Scientist: The target is a bacterial cupin domain-containing protein, possibly just one domain of it, and the binder is a nanobody.

The target sequence is: MKPEIRTEMRGGKGNVELLHILGEDGLNQRGRLFAEITLEPGCSIGYHEHHGESEIFYILQGQGMVSDNGTPVSVKAGDCAICQDGQGHSIENTGNEMLRFMALIIFAGN

The starting nanobody is: QVQLVESGGGLVQAEGSLRLSCLVSGDISSFTFMGWYRQAPGKQREFVARIDYDGYIEYADSVRGRFTISKDNSKKTLYLQMGSLQPEDTAVYYCRLQSRRGYWGQGTQVTVSS

Predicted starting complex, target first:
């Protein structure tokens, strides 16, 4: 499967590589994204908000900085960062190696 | 309740253009995204384009650069401007709105002849 490349995603810096694992059908209409994301050093996904959904980052490799609803939080392999419904976040590769993480978006519901 | 009605489909020659419309009725003040999906005969329904609540837009790779999603809040209408159409774009196109629940229109047929 070929990764998708986004440039300056969400107003961030550089390229974002997305290897799509599951879409809405694979997530049984309860989410819309399950992808492995790769950021080269200095690249980022810009700050954005989630409404009616939450997004989880699970870090596989490397280290970076997440803005957790505006609060900077360092992340490294094994860490999990969650942006809850109504909050915002970003992620930047602040290290010298690839930052790789899983991204999962699930819909808020009853 | 939210209801979605697509229009603007039809038969078009390859390299041609069409604009699809989706009229939304009901309360749309709190939604997660609106989008377009399509289903070709014998295939699974696939994502085409999506506009998030905050205006962020995503496209499937197969349509990037050829299709443009937009919306007009005053008319409660979602649009898909389709350009450089190819026979493989032939499908029933569905409008979708995701909020606490997902809503689908009944679809509009787009047929691209060679």
């Amino acid at each position: 499967m070929k990764p998708e490349i986004r440039t300056e995603m969400r107003g961030g810096k550089g390229n974002v590589e997305l290897l799509h694992i599951l879409g809405e059908d694979g997530l049984n209409q309860r989410g819309r994204l399950f992808a492995e994301i790769t950021l080269e050093p200095g690249c980022s996904i810009g700050y954005h908000e989630h409404h009616g959904e939450s997004e989880i980052f699970y870090i596989l490799q490397g280290q970076g900085m997440v803005s957790d609803n505006g609060t900077p939080v360092s992340v490294k392999a094994g860490d999990c960062a969650i942006c809850q419904d109504g909050q915002g976040h970003s992620i930047e590769n602040t290290g010298n190696e690839m930052l790789r993480f899983m991204a999962l978006i699930i819909f808020a519901g009853n | 309740q939210v209801q979605l009605v697509e229009s603007g489909g039809g038969l078009v020659q390859a390299e041609g253009s069409l604009r699809l419309s989706c009229l939304v009725s009901g309360d749309i003040s709190s939604f997660t995204f609106m989008g377009w999906y399509r289903q070709a005969p014998g295939k699974q329904r696939e994502f085409v384009a999506r506009i998030d609540y905050d205006g962020y837009i995503e496209y499937a790779d197969s349509v990037r650069g050829r299709f443009t999603i937009s919306k007009d809040n005053s008319k409660k209408t979602l649009y898909l401007q389709m350009g450089s159409l190819q026979p493989e774009d032939t499908a029933v196109y569905y409008c979708r709105l995701q909020s606490r629940r997902g809503y689908w229109g009944q679809g509009t047929q787009v047929t691209v002849s060679s």

What is the site like?

Colleague: It spans strands, loops and a helical stretch. The target offers basic R6, R10 and R32, acidic E4, E24, D25, E49 and E53, polar Q29, and the rings of H51 and F107. Numbering runs sequentially along each chain, without an antibody scheme. All the structures and binding effects here are computed, and only experiments could confirm them.

Scientist: The first step pairs T32→V in the binder's CDR1 with D52→Y in CDR2. What happens?

Colleague: The pair is predicted to diminish binding sharply. T32 hydrogen-bonds to the backbone of target H51 and rests against H51 and E53, while D52 forms salt bridges with target R10 and R32. Valine lacks the hydroxyl, and tyrosine replaces charge with bulk. The variant has no reliable placement on the target, and either edit could be responsible.

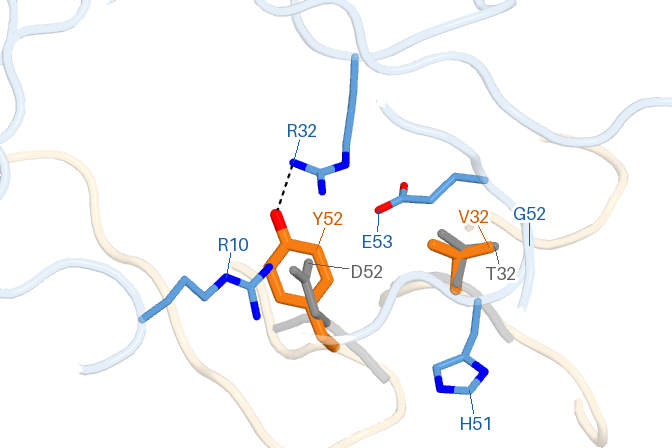
T32→V and D52→Y near target R10, R32, H51 and E53, with old side chains gray, new ones orange and target residues blue. These views use one predicted model apiece and draw its polar contacts as dashes; the text goes by what most predictions agree on, which may be fewer bonds.

Scientist: Back on the starting design, what about Q98→R in CDR3?

Colleague: That is a better predicted binder, and it becomes the best design so far. Like glutamine, arginine lies against target F107, but it also hydrogen-bonds to the backbone of A108. Elsewhere, binder R45 pairs with target D25, E58 with target R32, and W104 with target Q29. The gain may come from both the longer reach and this wider settling.

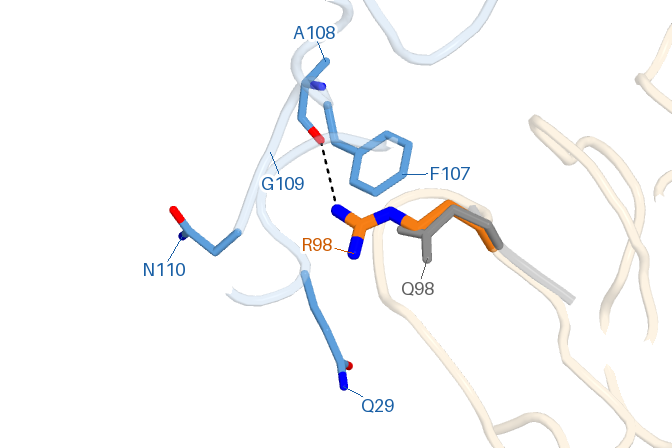
Q98→R beside target Q29, F107 and A108.

Scientist: And R98→F at the same position?

Colleague: The modelled interaction gets weaker, so arginine stays. Phenylalanine still meets target F107, but its ring cannot hydrogen-bond to A108, and binder W104 leaves target Q29. New contacts from binder Y56 to target R6 and M9, and from I57 to R6, apparently don't compensate.

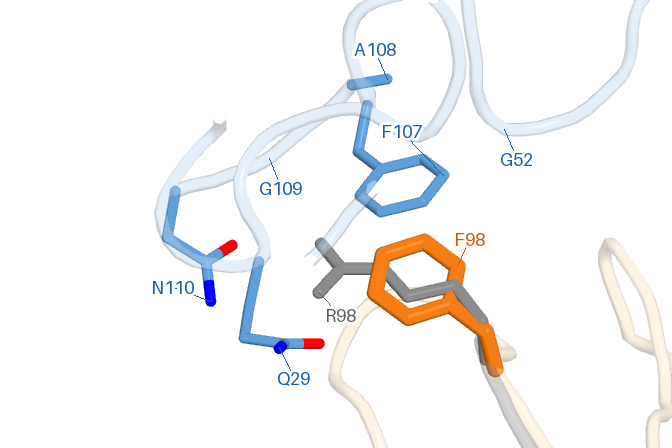
R98→F with target Q29, F107 and A108.

Scientist: What does R96→N do, also in CDR3?

Colleague: It is expected to reduce affinity and is set aside. R96 forms a salt bridge with target E24, whereas the shorter, neutral asparagine makes no lasting contact. Binder R50 picks up E24, but the R45 bridge to target D25 and the W104 bond to target Q29 disappear. A substitute partner for E24 seems insufficient.

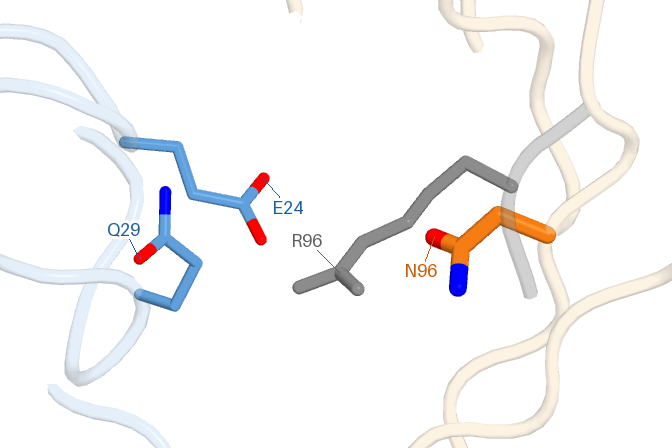
R96→N near target E24 and Q29.

Scientist: How does Y53→I in CDR2 fare?

Colleague: It is a much poorer predicted binder, so it is dropped. Tyrosine lies against target H51, and with isoleucine the nanobody has no dependable docking position. A flat ring may suit that histidine in a way a branched aliphatic side chain cannot.

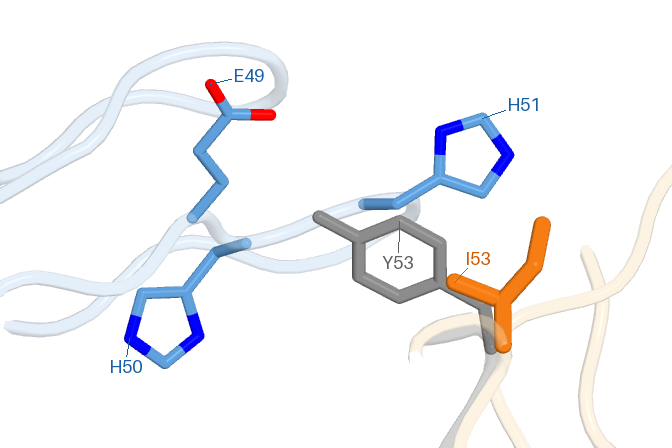
Y53→I, with the variant laid onto the earlier design's pose, beside target E49, H50 and H51.

Scientist: Suppose F33→Y in CDR1 comes together with Y53→H?

Colleague: Together they are predicted to boost binding, and both enter the best design so far. Y33 keeps phenylalanine's packing against target R32 and F107, and its hydroxyl adds a hydrogen bond to E24. H53 still presents a ring to target H51. Binder W104 loses its bond to target Q29. The new hydroxyl is a plausible explanation, but neither edit appears alone, so the credit stays with the pair.

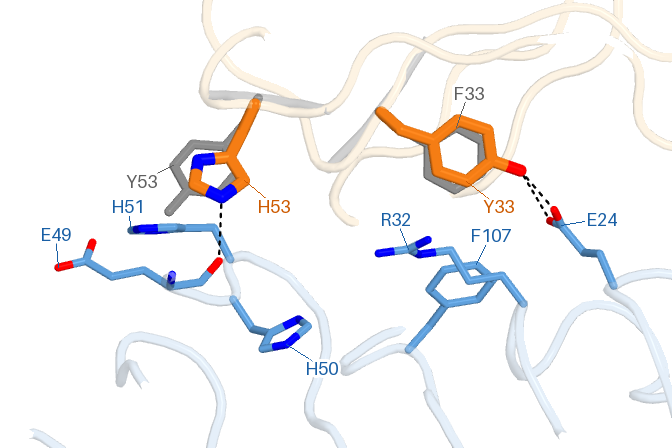
F33→Y and Y53→H among target E24, R32, H51 and F107.

Scientist: What comes of R100→K in CDR3?

Colleague: Predicted binding is essentially unchanged, and R100 stays. Its backbone hydrogen-bonds to the backbone of target N110, whereas lysine only grazes that residue. The charge is preserved, and this contact with the target's tail seems to matter little.

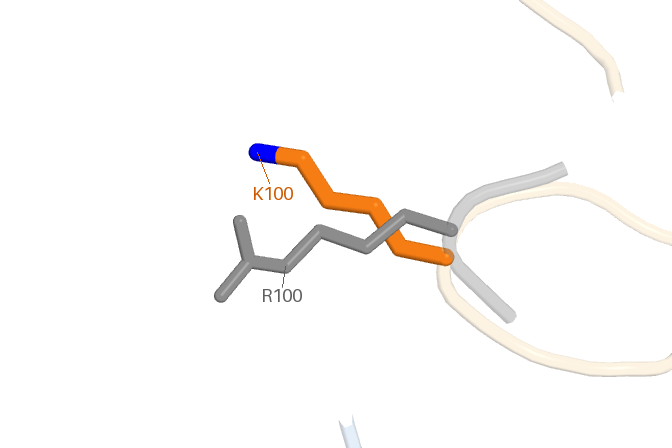
R100→K, with no target residue close enough to be drawn.

Scientist: And R96→Y?

Colleague: The modelled interaction gets far weaker, so the edit is discarded. In this design R96 both bridges to target E24 and hydrogen-bonds to Q29. Tyrosine packs against E24 and hydrogen-bonds to it, but brings no charge. Binder R98 shifts toward E24 and Q29, Y37 loses its packing on E24, R45 loses its packing on target D25, and D54 ends up near the like-charged target E49. A neutral hydrogen bond looks like a poor replacement for the ion pair.

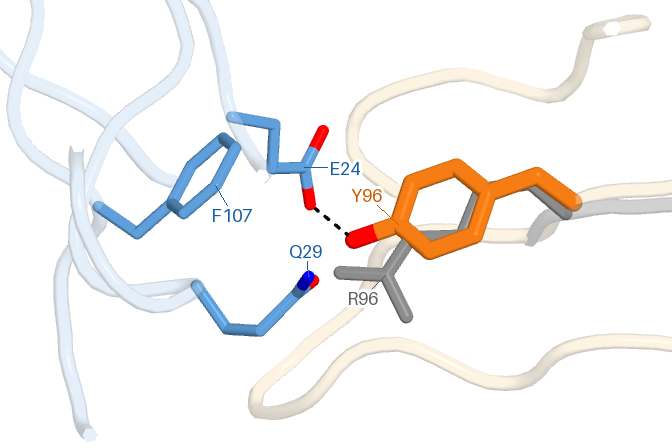
R96→Y with target E24, Q29 and F107.

Scientist: What about R96→L?

Colleague: That is expected to reduce affinity greatly, and R96 is retained. Leucine hardly reaches target E24 and has no polar group for Q29. Binder R98 again takes up the salt bridge to E24, which suggests that this carboxylate draws in a nearby positive charge when its usual partner is gone.

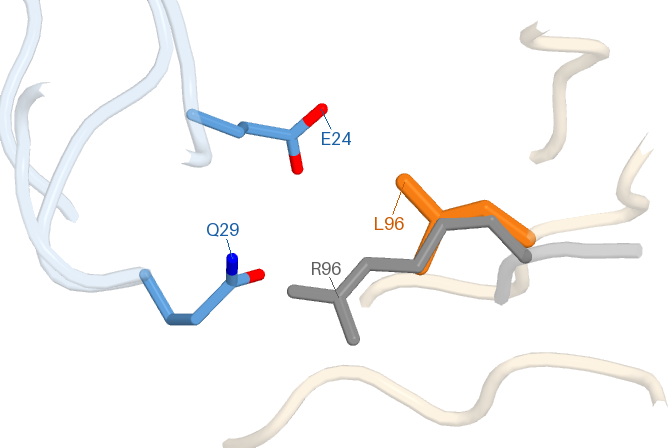
R96→L near target E24 and Q29.

Scientist: Over in CDR2, how does D52→L turn out?

Colleague: It is expected to enhance affinity, and it joins the best design so far. Aspartate has a salt bridge with target R10, while leucine only brushes R10 and R32, so the contacts don't explain the gain. Binder D54 also pairs with R10, perhaps making D52 redundant, and an aspartate can be costly to pull out of water.

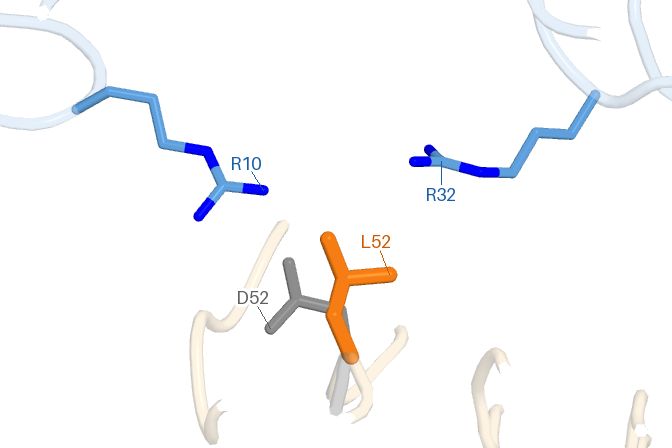
D52→L beside target R10 and R32.

Scientist: Does M34→L in CDR1 change anything?

Colleague: The modelled interaction stays about as strong, so M34 remains. Neither hydrophobic side chain makes sustained contact with the target. Binder W104 regains its packing and hydrogen bond with target Q29, without an evident benefit.

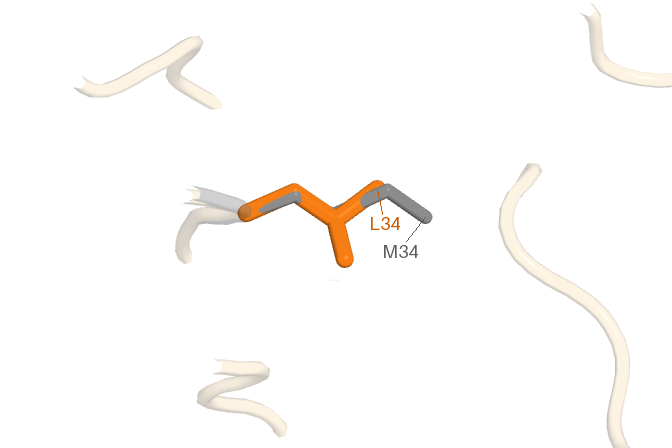
M34→L, with no target residue near enough to be shown.

Scientist: And D54→N in CDR2?

Colleague: This makes a poorer predicted binder, and aspartate stays. D54 holds a salt bridge with target R10, which asparagine scarcely touches, although binder Y33 gains packing against target E24. The two side chains are similar in size, so the lost charge is the likely cause, especially with position 52 now neutral.

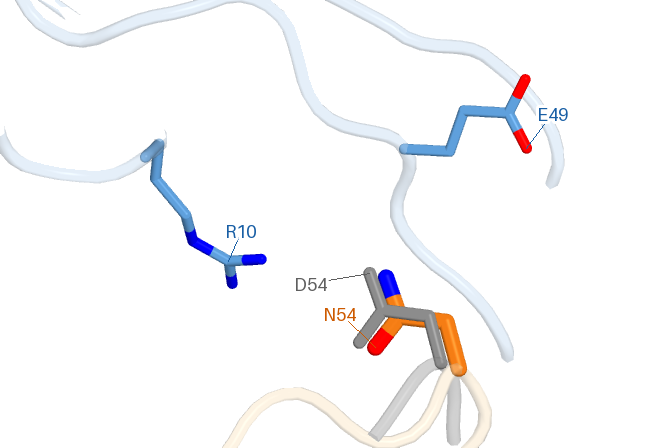
D54→N near target R10 and E49.

Scientist: What does Y59→D do, further along CDR2?

Colleague: Expected affinity holds about level, and the edit isn't carried forward. Tyrosine only skims target E4. The new residue makes a salt bridge and a backbone hydrogen bond with target R6, but binder E58 loses its own bridge to R6. It looks like an exchange of partners with no net gain.

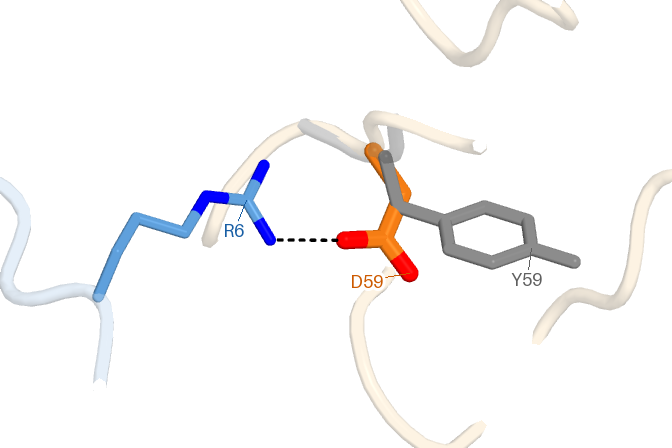
Y59→D beside target R6.

Scientist: How about L52→Y combined with R98→Q?

Colleague: The combination is predicted to diminish binding severely and is dropped. L52's light touch on target R10 and R32 and R98's packing against F107 give way to a complex with no trustworthy arrangement. The starting design docks with Q98, and both variants carrying Y52 fail to settle, so tyrosine may be too bulky there. It never appears alone, though.

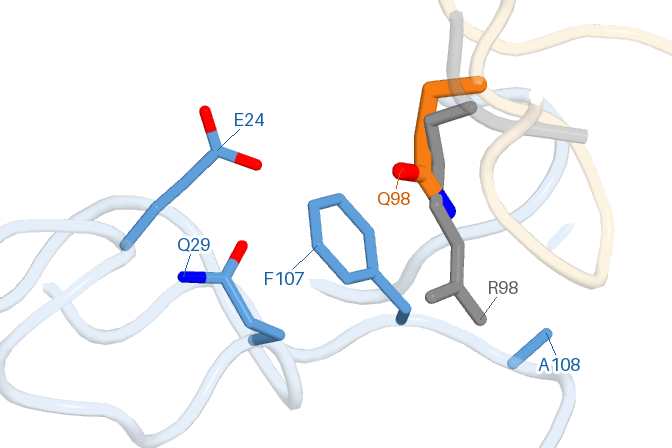
R98→Q, one of the paired edits, with target E24, Q29, F107 and A108.

Scientist: What if R96→L is made now that L52 is in place?

Colleague: The modelled interaction gets weaker, though less dramatically than before, and arginine stays. Leucine again gives up the salt bridge to target E24 and the hydrogen bond to Q29. Binder R98 takes over both, but apparently cannot fully stand in for R96.

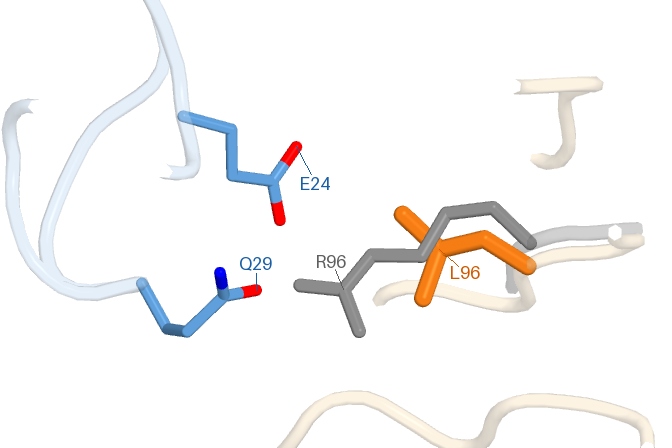
R96→L in the design carrying L52, near target E24 and Q29.

Scientist: And R98→N?

Colleague: It is expected to reduce affinity, so R98 is kept. Both residues pack against target F107, and the contacts alone don't account for the difference. Since glutamine, phenylalanine and asparagine all trail arginine here, its length or its positive charge near target E24 may be what helps.

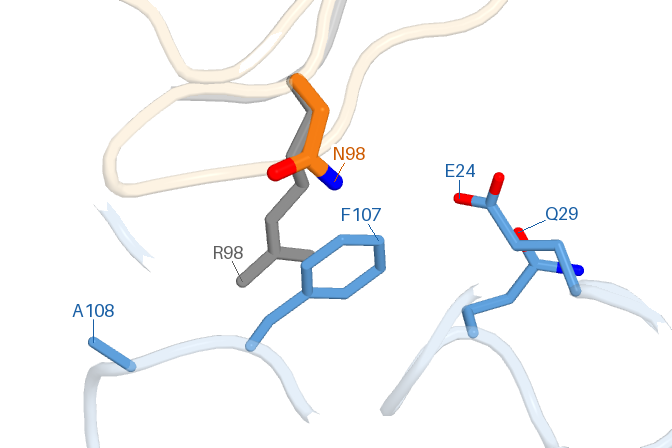
R98→N with target E24, Q29, F107 and A108.

Scientist: What happens with R96→S and R98→I together?

Colleague: The result is a far poorer predicted binder, and neither edit is kept. The arginines engage target E24, Q29 and F107, and without them no convincing docked structure emerges. Possibly position 98 can no longer cover for the charge lost at 96, though the two effects can't be separated.

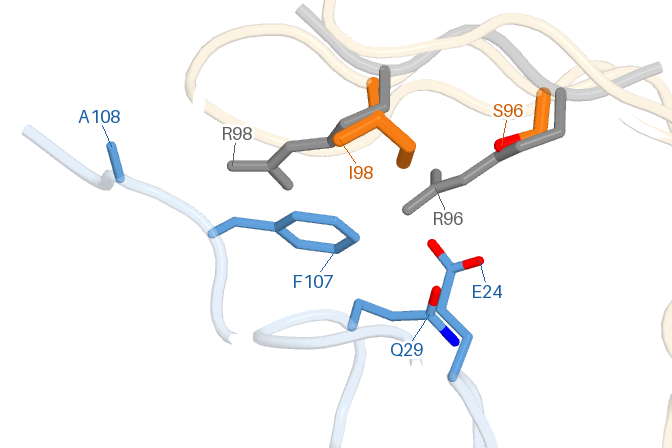
R96→S and R98→I near target E24, Q29, F107 and A108.

Scientist: Which design comes out best overall?

Colleague: The one carrying F33→Y, D52→L, Y53→H and Q98→R. It is a far better predicted binder than the start, and its interface is modelled with confidence.

Its sequence is: QVQLVESGGGLVQAEGSLRLSCLVSGDISSFTYMGWYRQAPGKQREFVARILHDGYIEYADSVRGRFTISKDNSKKTLYLQMGSLQPEDTAVYYCRLRSRRGYWGQGTQVTVSS

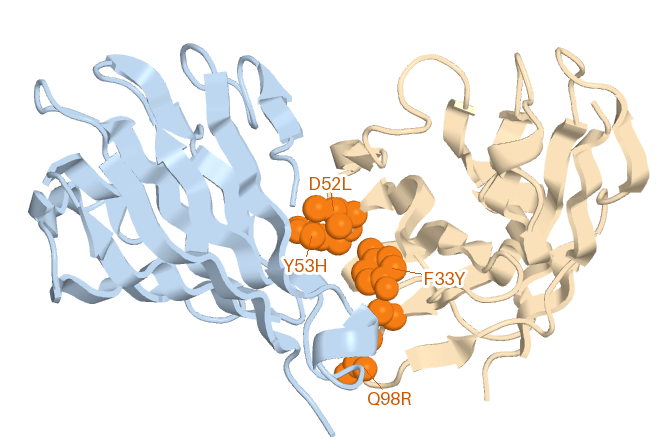
The whole final complex, with the target pale blue, the binder pale orange and the side chains that differ from the start as orange spheres.

Scientist: So what does this target want from a binder?

Colleague: The predictions favor arginine at binder position 96, pairing with target E24 and bonding to Q29, and another at 98 against target F107. Binder Y33 and Y37 add hydroxyls for E24, and R45 pairs with target D25. Across the site, they favor an acid at 54 for target R10, while binder E58 bridges to target R6 and R32. Around target H51, they favor a ring at 53, with binder S30 and T32 supplying hydrogen bonds. At 52, leucine is preferred to aspartate.

They weigh against neutral replacements at 54, 96 or 98, isoleucine at 53 and, less certainly, tyrosine at 52. The swaps at 34, 59 and 100 offer no predicted gain. A new salt bridge that merely displaces an existing one is not expected to help.